Client: My target is a DUF3726 domain-containing protein from Rhodobacterales: MIYSLNEIEALARKAARGSGLSWGLAEEAGKAVRWLCANGFQGTELLTKLLSANDGKPYSDLAPQQIDDVWRARSGMLCPIILGALICDRADELGRGEPIKVGEVAMPLMLAPFASHAARSAGVTVTLEWQGAKLTLDGGAPGVQGDEAALHAARTTSVTLSQTDAAIFRSVPTERGRQLTPEILKTLEAFAQRTYAPATEASRAGAGAETDDD

The starting design is a 65-residue minibinder: MAEFLLSHPGVDDRESFEAARRAFRKEAKRLGSPISLSAFVRFLGYLREGDERGTDDFIRRYVLR

A model of the two together, with the target as the first chain:
Amino acid sequence: MIYSLNEIEALARKAARGSGLSWGLAEEAGKAVRWLCANGFQGTELLTKLLSANDGKPYSDLAPQQIDDVWRARSGMLCPIILGALICDRADELGRGEPIKVGEVAMPLMLAPFASHAARSAGVTVTLEWQGAKLTLDGGAPGVQGDEAALHAARTTSVTLSQTDAAIFRSVPTERGRQLTPEILKTLEAFAQRTYAPATEASRAGAGAETDDD
Amino acid sequence: MAEFLLSHPGVDDRESFEAARRAFRKEAKRLGSPISLSAFVRFLGYLREGDERGTDDFIRRYVLR
């Protein structure tokens, strides 16, 4: 079951909004998952695991408490969507050669689309690196180092983002990133329905569809 | 620009979000602002969440530079 990038972006945006993220952060999540899938990564699986793990947690537990030395959550792991948005706001620092160092973060590969956008905004190439994984990013197709398990790690203890002069040996993406299992689709659609199909609207829609005046 | 940004409380519904986006596009064009739509969208997220560090940092970096 291969989906278009437009379908993936829309599903990811709706699921992120349904999980409780603001409309703005949900839009960013949709773009991030689209980028991951376009580049052959398992973006929908990462999002599914992330939203499930964060379900019911307040924003203040998932956002960095400090953003001066090593960026850390107050307790537990940073959300890569929240963290990625804040990284984008600091693209000029990356352009000046100032690294961004973060502590424990869930689904660190989800940072890559944000880091790539920041790199393009600053007109530089950056590396995004964690245990066993390194991506080289400039707004285009990434350079990728690391095995599948390290790249798709559910968590890592630290991540470093820094400017580099390194050449990018760009990966050739596969269609695997656009393949969704029924379980992933069902879970993401369940999150999405929390926002666009509230009980009142679902009741009206169901009553109308059911009674279709046939 | 600072007054425009600070006049937006956190938005939680789709209609208000889309209205804020339209208003920003108009204001940014009027002022010749370099702030992108995606940056504004992130700012609205910080406001909705009450993330004072995110909003204050955004204002310092994008408006007061």

How does it sit on the target?

Consultant: Every structure and outcome here is predicted, with nothing measured. The binder's helix 2 lies against target Trp23, Gly24 and Glu27. Its helix 3 reaches from target Ser22 to Tyr59 and across to Ala85, Leu86 and Asp89. Helix 4 meets the target's loop at Gln65 and a charged stretch including Arg90, Asp92 and Glu93.

Client: Taking that as the baseline, what does E49V in helix 3 do?

Consultant: Computed binding goes down, so the baseline stays. Binder Glu49 rests against target Tyr59. Valine is shorter and less suited to a helix, which may matter, but the variant has no reliable pose from which to read new contacts.

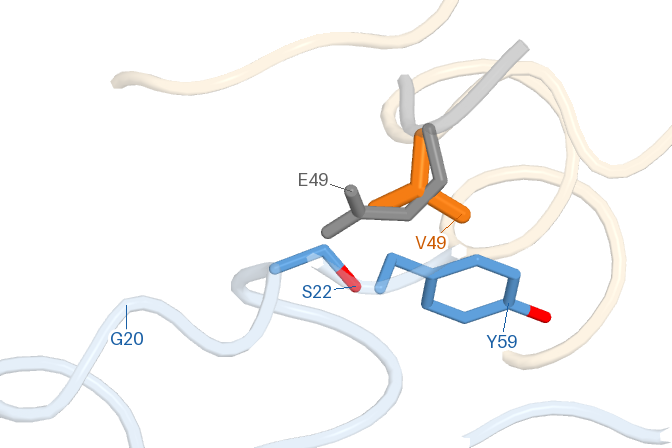
E49V near target Gly20, Ser22 and Tyr59, with the old side chain gray, the new one orange and target residues blue. Only one of the repeated predictions is pictured each time, with dashes for its possible hydrogen bonds; the text follows the consensus of the predictions, so the two can differ.

Client: What about R14E, in helix 2?

Consultant: It scores above the starting design and becomes the baseline. Both side chains lie against target Trp23, but glutamate adds a salt bridge to target Arg13. Binder Glu18 also pairs with Arg13, although it now sits near the like charge of target Glu27. Replacing a positive charge with a negative one beside an arginine probably explains the gain.

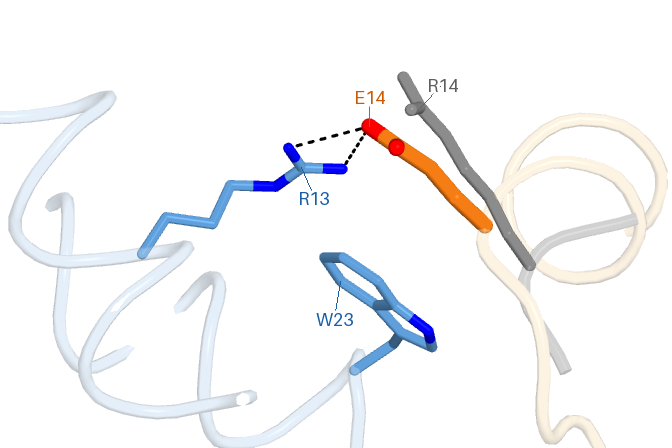
R14E with target Arg13 and Trp23.

Client: And R53N, in helix 4?

Consultant: Computed binding is about level, and Arg53 stays. Asparagine does what arginine does here, hydrogen bonding to the backbone of target Pro64 and Gln65 and touching Ile67. The salt bridges to target Arg13 disappear without an evident cost, a caution against resting too much on any one modelled contact.

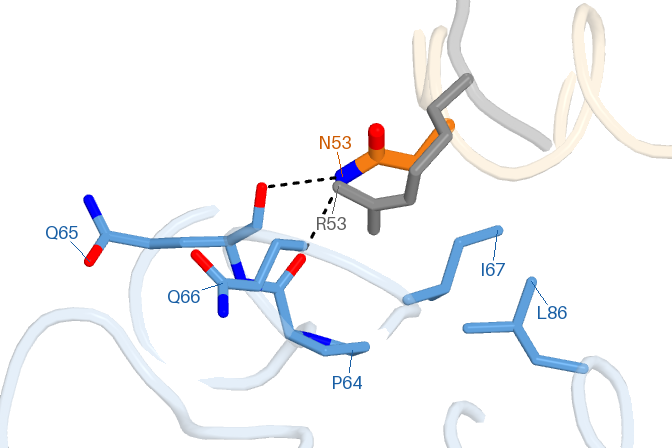
R53N with target Pro64, Gln65 and Ile67.

Client: How does R48Q in helix 3 fare?

Consultant: This variant is more likely to bind, by the model, and the baseline becomes R14E/R48Q. Binder Arg48 touches target Ser22 but puts its positive charge near target Arg17. Glutamine keeps the Ser22 contact, removes that repulsion and hydrogen bonds to the backbone of target Trp23. Next door, binder Glu49 gains a hydrogen bond to Ser22 and contact with target Leu25. These gains appear to outweigh the loss of binder Asp12's backbone hydrogen bonds to Arg17 and Trp23.

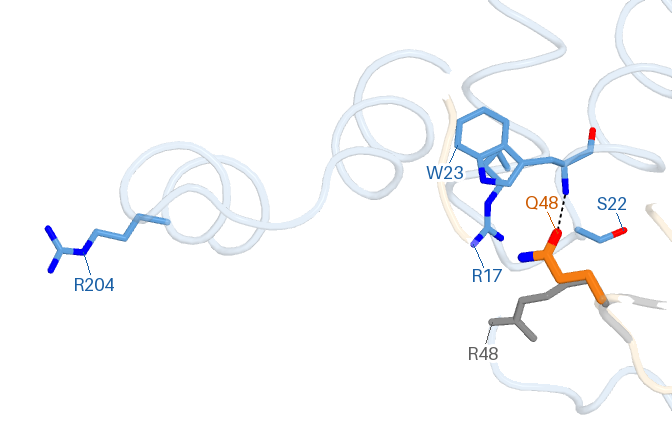
R48Q with target Arg17, Ser22 and Trp23.

Client: What happens with G45N, a turn earlier in that helix?

Consultant: Computed binding falls sharply, so glycine stays. The backbone of binder Gly45 is close enough to hydrogen bond to target Ser22. Asparagine also bonds to Ser22 and presses against target Leu25, but binder Glu49 loses its hydrogen bond to the Ser22 side chain and its Leu25 contact, while binder Tyr46 stops packing against target Ala85. A side chain here seems to crowd out its neighbors.

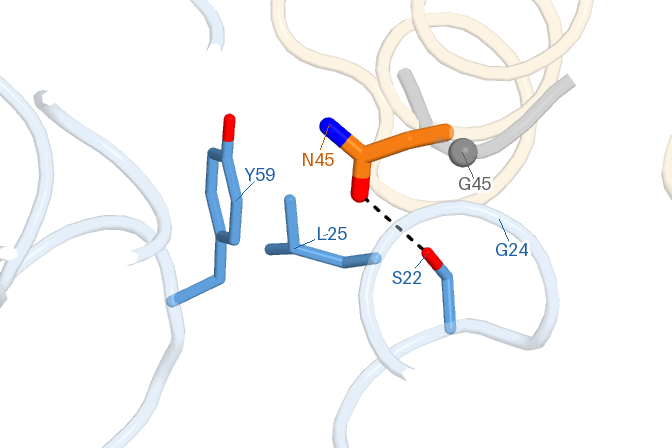
G45N with target Ser22, Gly24 and Leu25.

Client: And V11L, in the loop before helix 2?

Consultant: It scores about even with the baseline and is not kept. Valine and leucine both only graze target Trp23, so the extra carbon presumably has little to grip. Elsewhere, binder Ser38 gains a hydrogen bond to target His117, and binder Arg53 loses its packing against target Gln65.

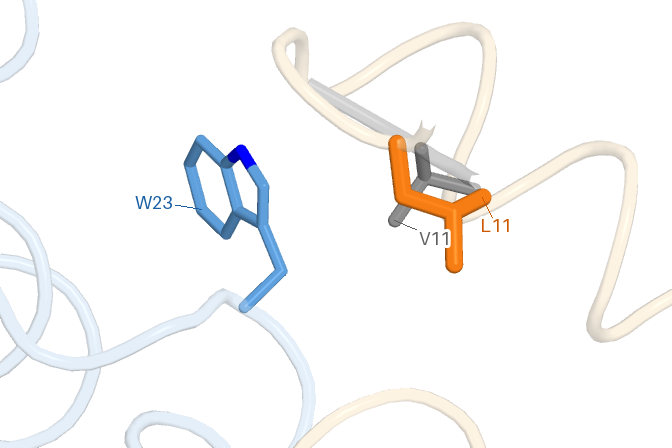
V11L with target Trp23.

Client: What does R61Q do in helix 4?

Consultant: Predicted binding hardly moves, and Arg61 remains. The arginine forms salt bridges with target Asp92 and Glu93 and bonds to the Asp89 backbone, but also lies near target Arg90. Glutamine instead rests against Asp89 and Asp92 and bonds to the backbone of target Ala91. On this patch of mixed charge, giving up attraction and repulsion together may be an even trade.

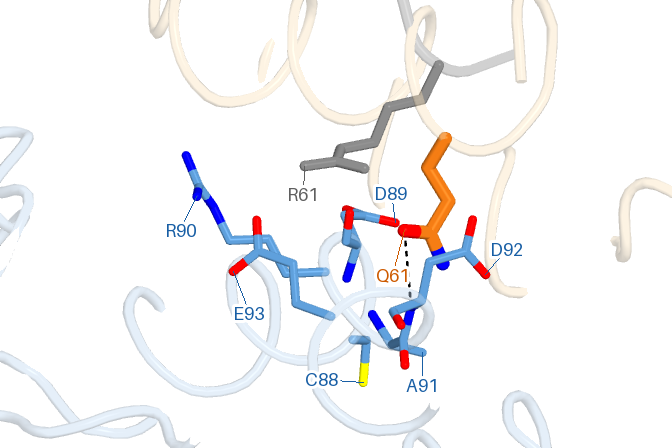
R61Q with target Asp89, Arg90, Ala91, Asp92 and Glu93.

Client: How about E49G, in helix 3?

Consultant: It scores far below the baseline and is dropped. In the baseline, binder Glu49 hydrogen bonds to the backbone and side chain of target Ser22 and lies along Leu25 and Tyr59. Glycine leaves only a faint contact with Tyr59 and may also loosen the helix. A new hydrogen bond from binder Tyr62 to target Asp89 does not compensate.

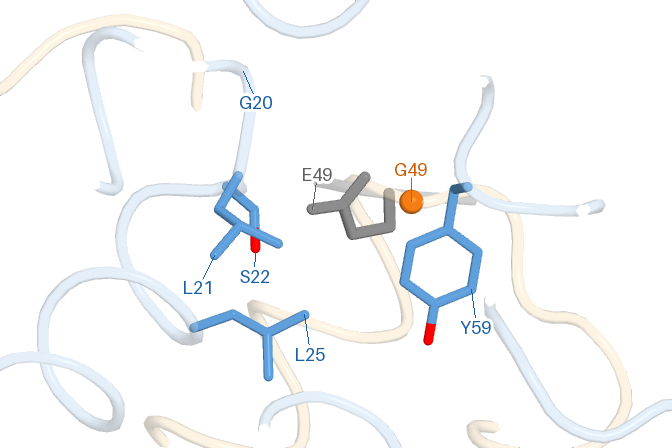
E49G with target Ser22, Leu25 and Tyr59.

Client: And E49P?

Consultant: By the model, it is much less likely to bind, so Glu49 stays. The pose is too uncertain to assign contacts. Proline cannot reproduce glutamate's side-chain hydrogen bonds to target Ser22, and it lacks the backbone NH that a helix relies on. Since valine and glycine also score below glutamate, its reach and polar tip probably matter, along with helix stability.

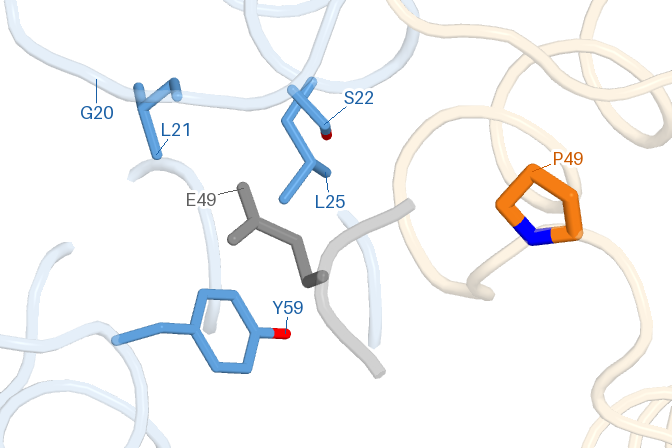
E49P laid onto the baseline's pose, with target Ser22, Leu25 and Tyr59.

Client: What about D51L, in the loop between helices 3 and 4?

Consultant: Computed binding goes down, and Asp51 is retained. The aspartate sits against target Tyr59 and hydrogen bonds to it. Leucine contacts target Ile82 instead, and binder Glu49 loses a hydrogen bond to target Ser22. The new hydrophobic contact appears a poor exchange for a polar anchor on the tyrosine.

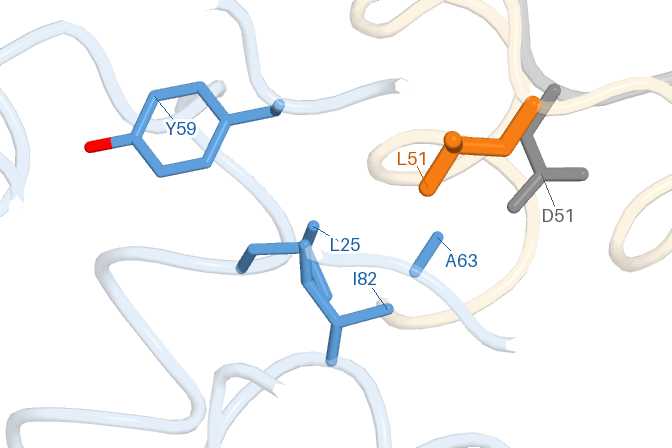
D51L with target Tyr59 and Ile82.

Client: How does Y46R in helix 3 compare?

Consultant: The two score about the same, so Tyr46 stays. Tyrosine lies against target Ala85 and Leu86, hydrogen bonding to their backbone and to Asp89. Arginine keeps the Leu86 contact and makes a salt bridge with Asp89, which binder Phe58 now touches too. Its long stem and charged tip seem able to stand in for the ring and hydroxyl.

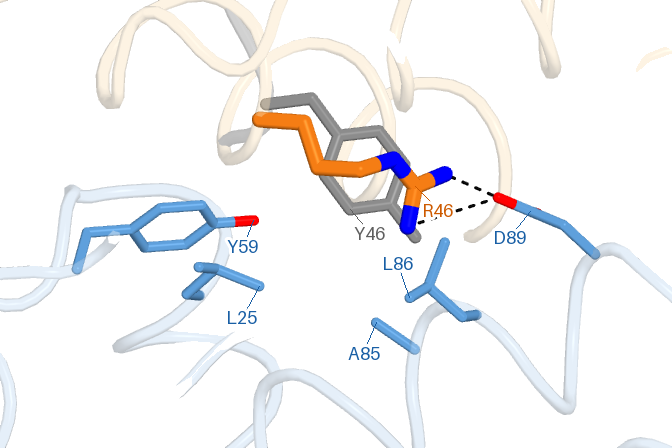
Y46R with target Ala85, Leu86 and Asp89.

Client: And G54F, in helix 4?

Consultant: Computed binding goes up, making R14E/R48Q/G54F the baseline. Binder Gly54 scarcely reaches target Leu86, whereas the phenylalanine ring settles against it. Binder Tyr62 also gains a hydrogen bond to target Asp89, though binder Arg53 no longer packs against target Gln65. Unlike Gly45, this glycine apparently leaves room beside a hydrophobic surface. Replacing it may steady the helix as well.

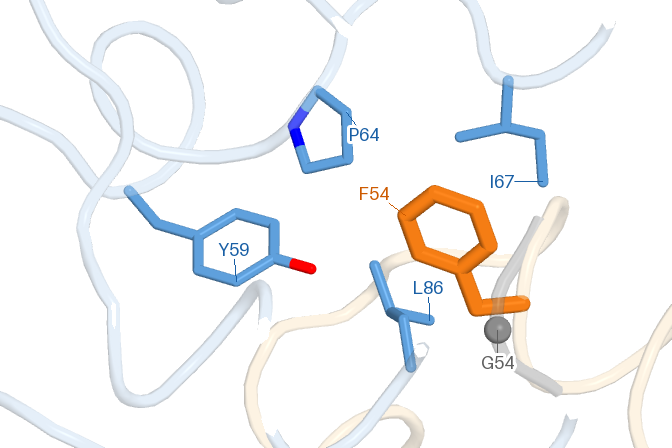
G54F with target Tyr59, Pro64, Ile67 and Leu86.

Client: What does V41K do in helix 3?

Consultant: The variant scores below the baseline and is set aside. Binder Val41 fits against target Gly24 and Glu27. Lysine forms a salt bridge with Glu27, but binder Arg21 loses its own bridge to that residue, and binder Glu18 loses its pairing with target Arg13. The lysine seems merely to take over an existing partner while sacrificing the fit at Gly24.

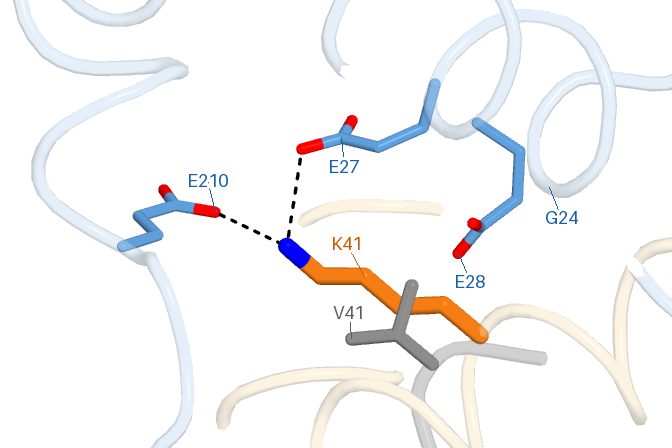
V41K with target Gly24, Glu27 and Glu28.

Client: What about F17H, in helix 2?

Consultant: The model makes it less likely to bind, so Phe17 stays. Phenylalanine covers target Trp23, Gly24 and Glu27. Histidine still touches Trp23 and hydrogen bonds to Glu27, but loses Gly24, and binder Glu18, Glu49 and Tyr62 lose polar contacts as well. A larger, nonpolar ring probably suits the shallow surface over the target's glycine better.

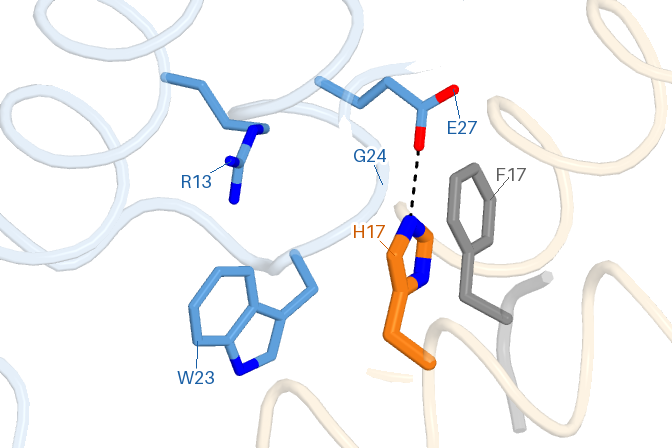
F17H with target Trp23, Gly24 and Glu27.

Client: And Y46N, in helix 3?

Consultant: Computed binding drops steeply, and the baseline is unchanged. Where tyrosine packs and hydrogen bonds, asparagine only brushes target Leu25, Tyr59, Leu86 and Asp89. Binder Tyr62 also loses its hold on Asp89, and binder Arg61 its packing against target Arg90. Given that arginine is tolerated here, the likely requirement is length as well as a polar end.

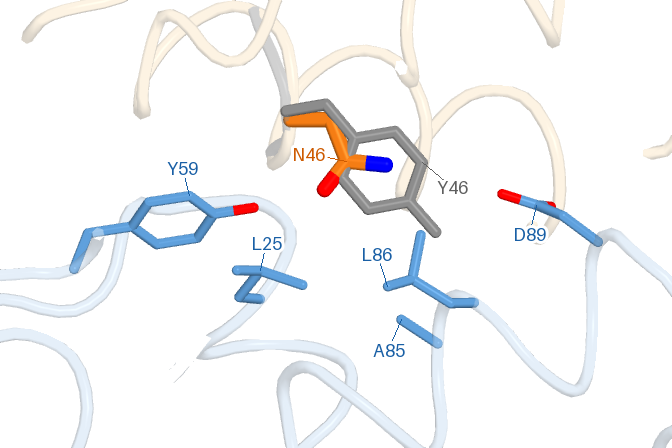
Y46N with target Leu25, Tyr59, Ala85, Leu86 and Asp89.

Client: How does Q48I in the same helix fare?

Consultant: It scores far below the baseline, so Gln48 is kept. Isoleucine still touches target Ser22, but its side chain cannot hydrogen bond to the Trp23 backbone. Binder Glu49 loses the Ser22 bond and Leu25 contact that arrived with glutamine, and binder Tyr62 loses its bond to target Asp89. Isoleucine is neutral too, which suggests that glutamine's amide contributes more than the removal of a charge.

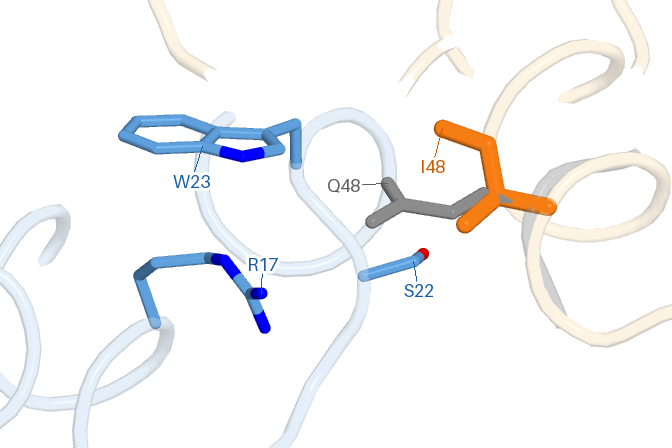
Q48I with target Arg17, Ser22 and Trp23.

Client: What about F54M, in helix 4?

Consultant: Computed binding holds roughly steady, and Phe54 stays. Methionine keeps the ring's contact with target Leu86 and also reaches Ile67. Hydrophobic bulk seems to be what counts, whether aromatic or not.

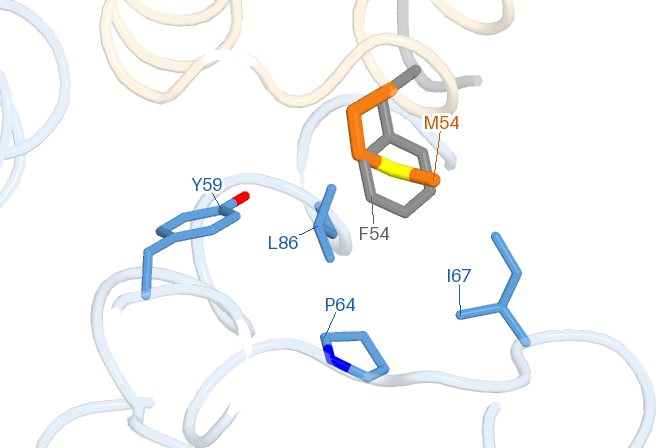
F54M with target Ile67 and Leu86.

Client: Which design comes out best overall?

Consultant: R14E/R48Q/G54F, which scores far above the starting design and has a confidently predicted interface: MAEFLLSHPGVDDEESFEAARRAFRKEAKRLGSPISLSAFVRFLGYLQEGDERFTDDFIRRYVLR

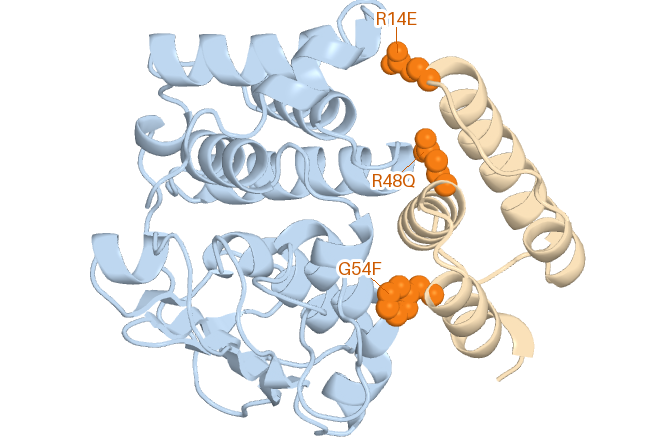
The final complex, with the target pale blue, the binder pale orange and the R14E/R48Q/G54F side chains as orange spheres.

Client: So what does this target want from a binder?

Consultant: The predictions favor a close, polar fit between helix 3 and the target around Ser22. On the binder, that means glycine at 45, glutamine at 48 to reach the target backbone, and glutamate at 49 to span target Ser22, Leu25 and Tyr59, backed by aspartate at 51. Binder position 46 needs a long side chain with a polar tip, tyrosine or arginine, to engage target Leu86 and Asp89.

Around that core, they favor nonpolar binder Phe17 and Val41 over target Gly24, phenylalanine or methionine at 54 against target Leu86, and glutamate at 14 near target Arg13. Binder positions 11, 53 and 61 each tolerate the substitution tried.

By the model, avoid positive charge facing target Arg13 or Arg17, added bulk at binder position 45, a short side chain at 46, and substitutions that strip the polar groups from 48, 49 or 51. Be wary, too, of a new hydrogen bond or salt bridge that comes at the expense of a neighbor's.